Our target was an NYN domain-containing protein from Nocardioides: MVQTALLWDFDNVIVGKAHLRELASTLGALVDSGAPRIAAAHRHRYLAYRLLLSEHGFEVLSGGRRASGADRELLKRGRHLLGLGTRRFVVASNDGRFSALAPPGELQVVTMDPRQVSRRLARAAIDVRVLHIPNVGNRPEG

The binder began as this nanobody: EVQLVESGGGVVQPGGSLRLSCVASRIDIEYLNMAWYRQTPGNQRDWLATIKDDGDTYYADSVKGRFTVSRDNAKNTVYLQMNSLRPEDTALYYCRDNLFLYWGQGTLVTVSS

Backbone model:
């Protein structure tokens, strides 16, 4: 059985507040209950939503205040997990930066809008899954 | 305009084998990762196997060791060899590209005694 982890780029794949618990639950169901579930967000959203995400089994990383901070922390954790034997990642993001985990990682990309998935990420992925969750209202504010 | 056409489905006994084909037109699969999925009524499509443009292959745990994905770029075709079939493999089988996300129409596989 292939060791799998879930990486959630919270600033990139996100829905309005009314549907955020549904998204967290839907993403969590894509991996085994014991699999690592890691989310990362800009400091503002981290502070606002870390408890909600923790309720859904996510370890939540703060990216600090820099625009690229969340992505960097999530990639750092992904590389650490590779060192521990994780080989497959369910990646909720459109951002091409996550292609850096493959190889040796096997990426299953999860998106709300397949047209936004970078070509670089799509080429690296072994699977691209489109979620159909109602996305009404504004993005969660931090 | 782009078409992916699956074929090779049918009725087979448990333990049997089938080979599915996916012929692409108006899209050149040579530069694409191609994948197979299946769907049962009332459920989402499940990812089964991927063959990358470089020939590397990847499988879902449920089919690893029983299914083999391959490609023939000259024929613009992807294959799924299915061995040791089980009743739970009964489904509509689809191929898809991983870049433009075009779907085929599906081919039905029924595993029944």
């Amino acid at each position: 059985m292939v060791q799998t982890a879930l990486l959630w780029d919270f600033d990139n794949v996100i829905v309005g507040k009314a549907h955020l618990r549904e998204l967290a639950s839907t993403l969590g169901a894509l991996v085994d209950s014991g699999a690592p579930r890691i989310a990362a967000a800009h400091r503002h959203r981290y502070l606002a939503y870390r408890l909600l995400l923790s309720e859904h089994g996510f370890e939540v990383l703060s990216g600090g205040r820099r625009a690229s901070g969340a992505d960097r922390e999530l990639l750092k954790r992904g590389r650490h997990l590779l060192g521990l034997g994780t080989r497959r990642f369910v990646v909720a993001s459109n951002d091409g930066r996550f292609s850096a985990l493959a190889p040796p990682g096997e990426l299953q990309v999860v998106t709300m809008d397949p047209r936004q998935v970078s070509r670089r990420l799509a080429r690296a992925a072994i699977d691209v899954r489109v979620l159909h969750i109602p996305n009404v209202g504004n993005r969660p504010e931090g | 305009e782009v078409q992916l056409v699956e074929s090779g489905g049918g009725v087979v006994q448990p333990g049997g084998s089938l080979r599915l084909s996916c012929v692409a037109s108006r899209i050149d699969i040579e530069y694409l990762n191609m994948a197979w999925y299946r769907q049962t009524p009332g459920n989402q499509r499940d990812w089964l196997a991927t063959i990358k443009d470089d020939g590397d292959t990847y499988y879902a745990d449920s089919v690893k060791g029983r299914f083999t994905v391959s490609r023939d770029n000259a024929k613009n075709t992807v294959y799924l060899q299915m061995n040791s079939l089980r009743p739970e493999d009964t489904a509509l089988y689809y191929c898809r590209d991983n870049l433009f996300l075009y779907w085929g129409q599906g081919t039905l596989v029924t595993v029944s005694s």

The site centered on target residues Arg123 to Val128, running from a helix through a short loop into a strand. Much of the recognition came from hydrogen bonds to their backbone, while the nanobody's framework residues Tyr37 and Trp47 lay against target Asp127. Numbering is sequential along each chain and follows no antibody scheme. All the structures were modeled, so every effect on binding is a prediction too.

Each mutant was compared with its parent, the best design up to that point. The first, Thr50→Tyr in CDR2, was disfavored by the calculation. The threonine had rested against target Ile126 and hydrogen-bonded to its backbone. With tyrosine, the nanobody could not be placed reliably, perhaps because the ring was too large to sit so near the target's main chain.

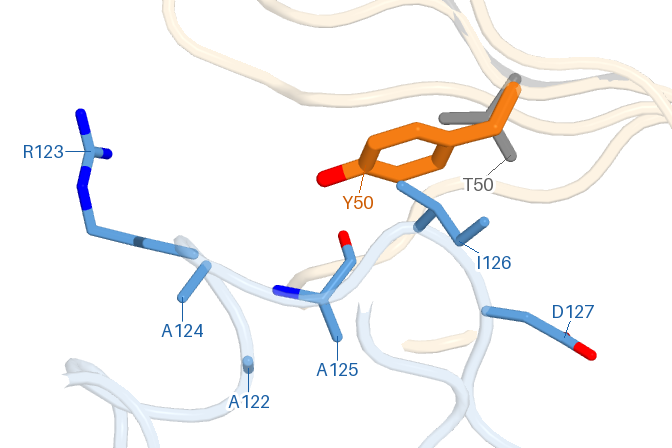
Thr50→Tyr is overlaid on the parent's pose, with the old side chain gray, the new one orange and target residues Ala122 to Asp127 blue. In every panel, a dashed line is a polar contact in that particular model; the text follows the consensus of the predictions, so the two can differ.

Lys52→Leu, also in CDR2, was strongly disfavored. The lysine had donated a hydrogen bond to the backbone of target Ala124. A leucine side chain cannot do that, which may be why no convincing complex emerged.

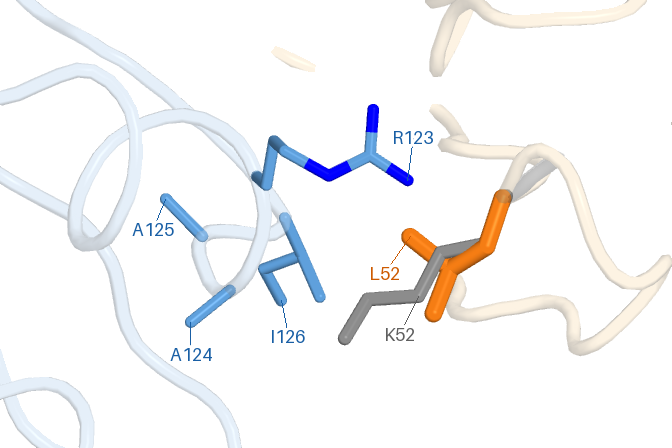
Lys52→Leu is laid onto the parent's pose beside target Arg123 to Ile126.

With Thr50→Phe, the calculation came down heavily against the mutant. The hydroxyl that had bonded to target Ile126 was gone, and the binding geometry became uncertain. Together with the tyrosine result, this suggested a position suited to a small polar group.

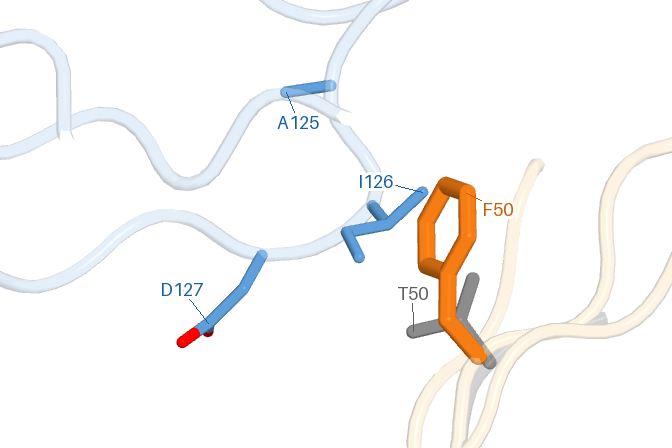
Thr50→Phe is superimposed on the parent's pose near target Ala125, Ile126 and Asp127.

In CDR3, Arg96→Leu was strongly disfavored. The arginine had formed a salt bridge with target Asp127 and a hydrogen bond to the backbone of Val128. Leucine could supply neither, and the model gave no dependable placement.

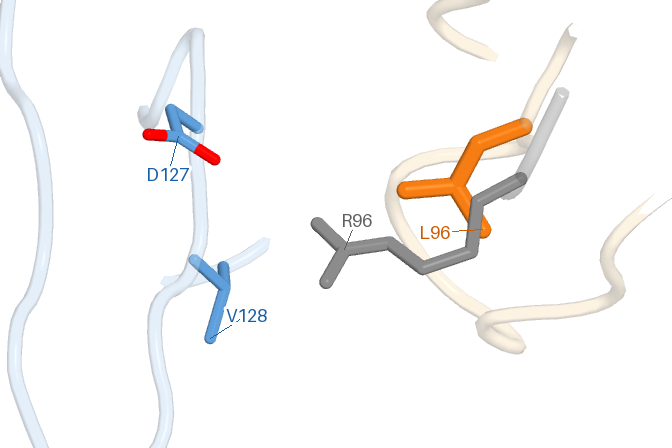
Arg96→Leu is shown with target Asp127 and Val128.

Arg96→Met also fell far below the parent. Methionine is long and flexible, but lacks the charged, hydrogen-bonding tip that had engaged target Asp127 and Val128. The complex was again uncertain, so length alone was apparently not enough.

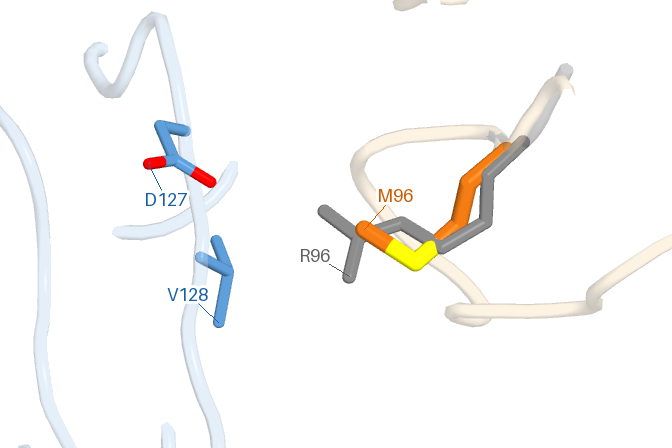
Arg96→Met appears beside target Asp127 and Val128.

Asn33→Tyr, in CDR1, was disfavored by a wide margin. The compact amide had hydrogen-bonded to the backbone of target Arg123 and Ala125. Tyrosine probably held its polar group too far out, although the mutant's pose was too doubtful to confirm this.

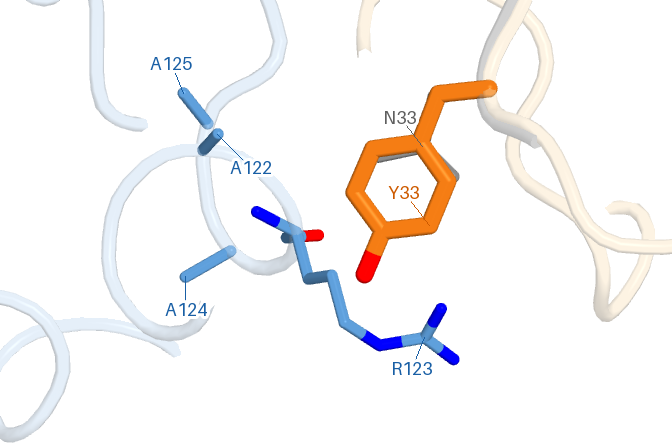
Asn33→Tyr is overlaid on the parent's pose with target Ala122 to Ala125.

For Leu101→Tyr, in CDR3, the calculation favored the parent. Leucine had nestled against target Pro114 and Val128, a nonpolar patch that may be a poor match for a larger ring bearing a hydroxyl. The mutant had no well-defined position on the target.

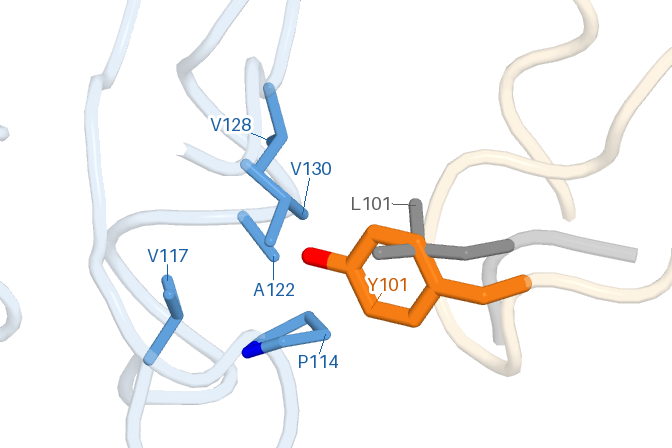
Leu101→Tyr is shown among target Pro114, Val117, Ala122, Val128 and Val130.

Asp53→Val, in CDR2, was strongly favored and replaced the starting design as the parent. The aspartate had made a salt bridge with target Arg123, whereas valine made no lasting contact. Elsewhere, the nanobody's framework Asp61 gained a hydrogen bond to the backbone of target Val2. These contacts did not readily explain so large a gain. One possibility is that the salt bridge had not repaid the cost of taking water away from its charges.

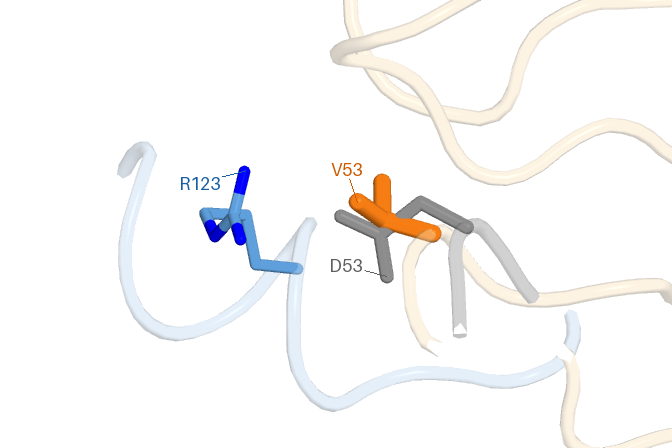
Asp53→Val is shown with target Arg123.

The double mutant Glu30→Ser/Leu99→Ile was favored, and both substitutions were carried forward. Position 30, in CDR1, had no stable contact before or after. In CDR3, Leu99 had leaned on target Arg119, and isoleucine kept that contact while also reaching Ala122. Branching closer to the backbone may have fitted the helix better, but neither substitution was tested alone, so neither could take the credit.

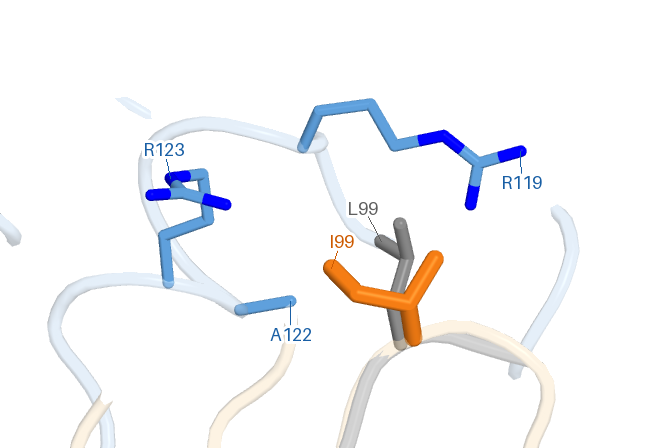
Leu99→Ile appears with target Arg119, Ala122 and Arg123.

Next came Phe100→Asn in CDR3, which the calculation favored, making it the new parent. Phenylalanine had only grazed target Arg119, while asparagine hydrogen-bonded to it, and the nanobody's Ile99 now also touched target Arg123. An amide oxygen is a natural partner for arginine. The gains apparently outweighed the loss of the salt bridge from binder Arg96 to target Asp127 and of a hydrogen bond from binder Asn98 to the backbone of target Ala125.

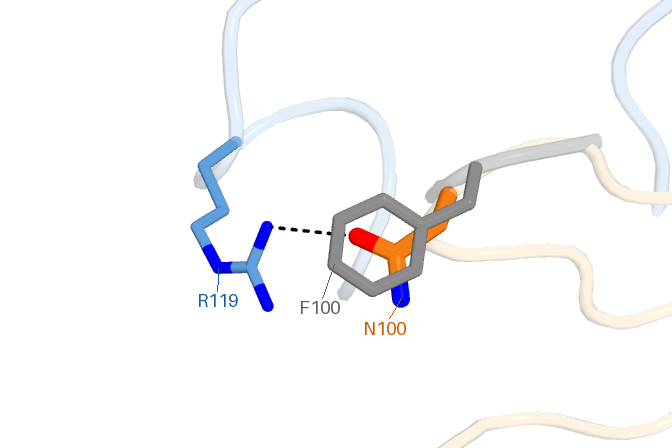
Phe100→Asn is shown beside target Arg119.

On this parent, Arg96→Leu was tried again and was strongly disfavored. By now the arginine had no salt bridge to lose, but it still bonded to the backbone of target Val128, and leucine made no persistent contact. Binder Asn98 gained a bond to the backbone of target Ile126, while binder Tyr59 lost its backbone bond to target Arg88. The arginine's value therefore seemed to go beyond the salt bridge.

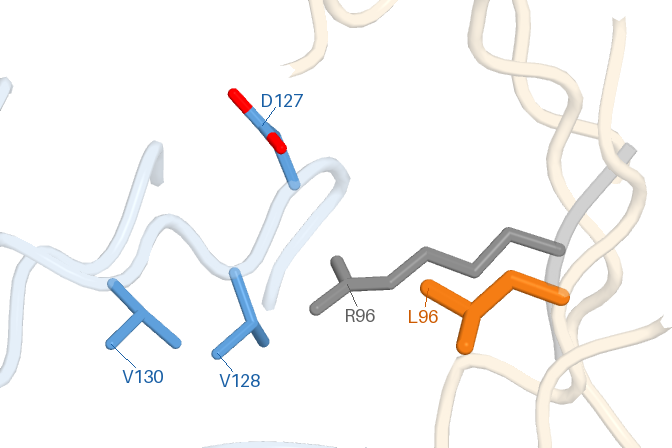
Arg96→Leu is shown with target Asp127, Val128 and Val130.

Asn33→Met/Lys52→Tyr fared far worse than the parent in the calculation. The original side chains had bonded to the backbone of target Arg123 and Ala124, respectively, and their replacement left no trustworthy pose. That agreed with the earlier results at both positions, though the two effects could not be separated here.

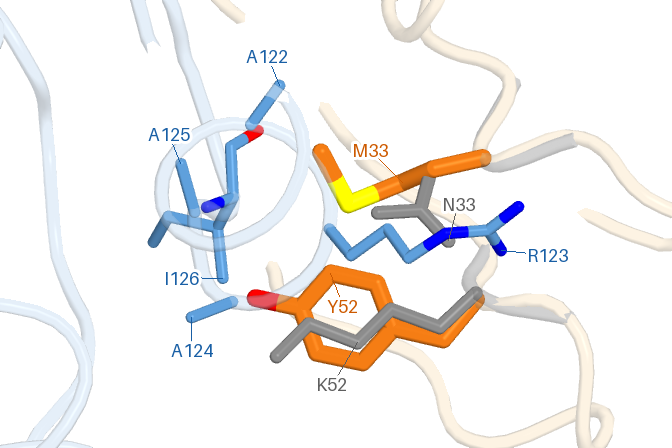
Asn33→Met/Lys52→Tyr is laid onto the parent's pose alongside target Ala122 to Ile126.

The CDR2 pair Thr50→Phe/Tyr59→Asp was heavily disfavored. In the parent, Thr50 had engaged target Ile126, and the backbone of Tyr59 had bonded to target Arg88. The mutant's orientation was unresolved. Since Phe50 had already been costly alone, we learned little about Asp59.

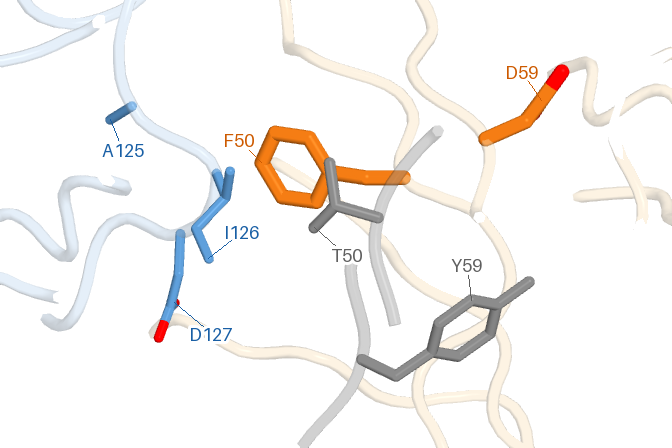
Thr50→Phe/Tyr59→Asp appears with target Ala125, Ile126 and Asp127.

Leu101→His was also strongly disfavored. Histidine still lay against target Pro114 and Val128, and binder Asn98 gained contacts with target Ala125 and Val128. However, the nanobody lost the hydrogen bonds from Trp47 to the target's Ile126 backbone and from Asn100 to target Arg119, along with the packing of Ile99 against target Ala122. As with tyrosine, a ring with polar character seemed ill suited to this patch.

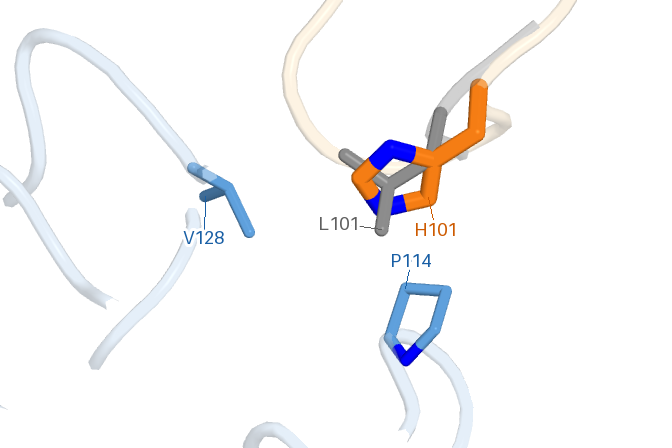
Leu101→His is shown against target Pro114 and Val128.

With Asn100→Gln, the calculation preferred the parent. Glutamine offered the same amide one carbon farther out, yet held no contact with target Arg119. Binder Arg96 regained its salt bridge to target Asp127, while Ile99 lost touch with target Ala122. The amide's exact reach appeared to matter.

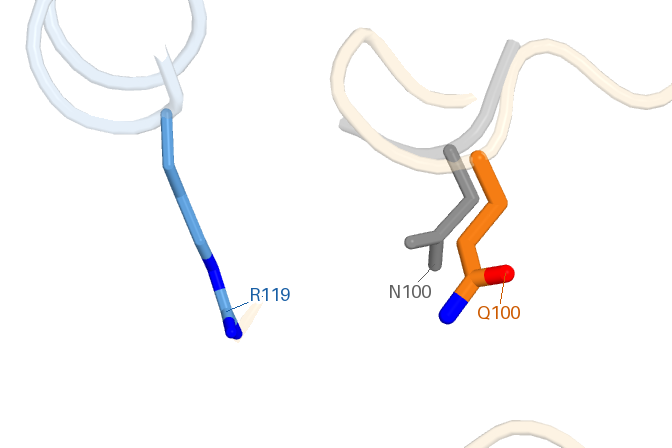
Asn100→Gln is shown near target Arg119.

Tyr58→Phe/Asn100→Ala was disfavored by a large margin. Tyr58, in CDR2, had rested on target Glu106 and Ile126, and Asn100 had bonded to target Arg119. Removing the hydroxyl and the amide together left the complex poorly defined, with no way to divide the blame.

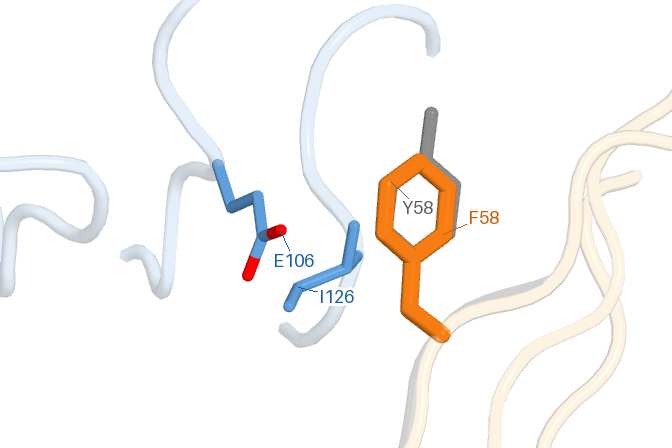
Tyr58→Phe appears beside target Glu106 and Ile126.

Asn100→Leu was strongly disfavored. Leucine resembles asparagine in shape, but could not hydrogen-bond to target Arg119 and found no other steady partner. Binder Ile99 also lost contact with target Arg123. The return of the bonds from binder Arg96 to target Asp127 and from binder Asn98 to target Ala125 evidently did not compensate.

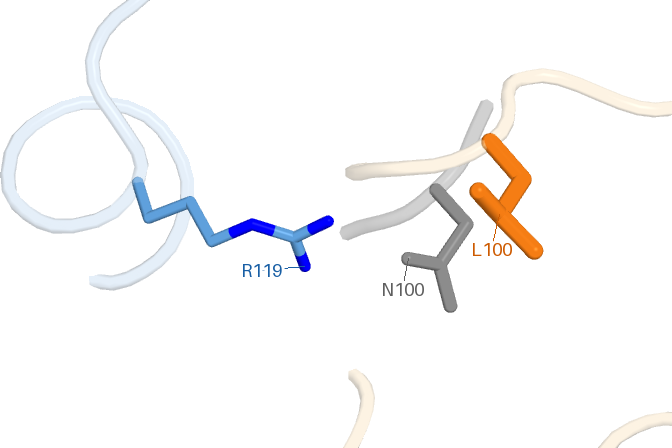
Asn100→Leu is shown with target Arg119.

Asn100→Ser was disfavored, though less severely than leucine. Serine is polar but was perhaps too short to hold target Arg119. Binder Arg96 recovered its salt bridge and Asn98 engaged target Ala125 and Val128, while Ile99 again lost target Arg123.

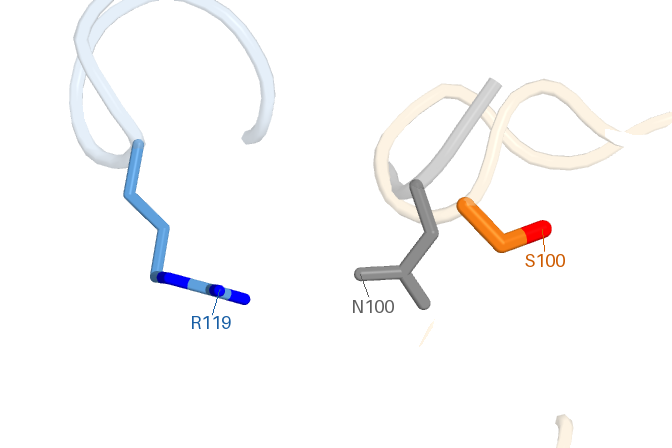
Asn100→Ser appears next to target Arg119.

The best design overall thus carried Glu30→Ser/Asp53→Val/Leu99→Ile/Phe100→Asn. It was strongly favored over the start, and its interface was predicted with confidence. Its sequence was: EVQLVESGGGVVQPGGSLRLSCVASRIDISYLNMAWYRQTPGNQRDWLATIKVDGDTYYADSVKGRFTVSRDNAKNTVYLQMNSLRPEDTALYYCRDNINLYWGQGTLVTVSS

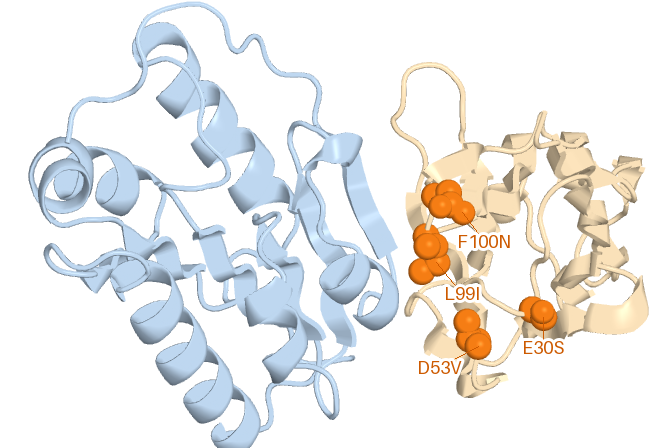
The whole final complex has the target in pale blue, the nanobody in pale orange and the side chains that differ from the start as orange spheres.

So what did this target want from a binder? The predictions favored polar side chains that reached its backbone: compact Asn33 and Thr50 for target Arg123 and Ile126, and long Lys52 and Arg96 for target Ala124 and Val128. In CDR3, they favored aliphatic Ile99 against the helix, Leu101 against target Pro114 and Val128, and between them an asparagine to meet target Arg119. They also preferred valine to aspartate at binder position 53, despite the lost salt bridge. The nanobody's Tyr37, Trp47, Tyr58, Tyr59 and Asp61 completed the modeled interface, although none was varied alone.

The calculations argued against aromatic rings at binder positions 50 and 101, against replacing the backbone-binding side chains with bulky or nonpolar ones, and against giving up Asn100, even when a salt bridge returned in exchange.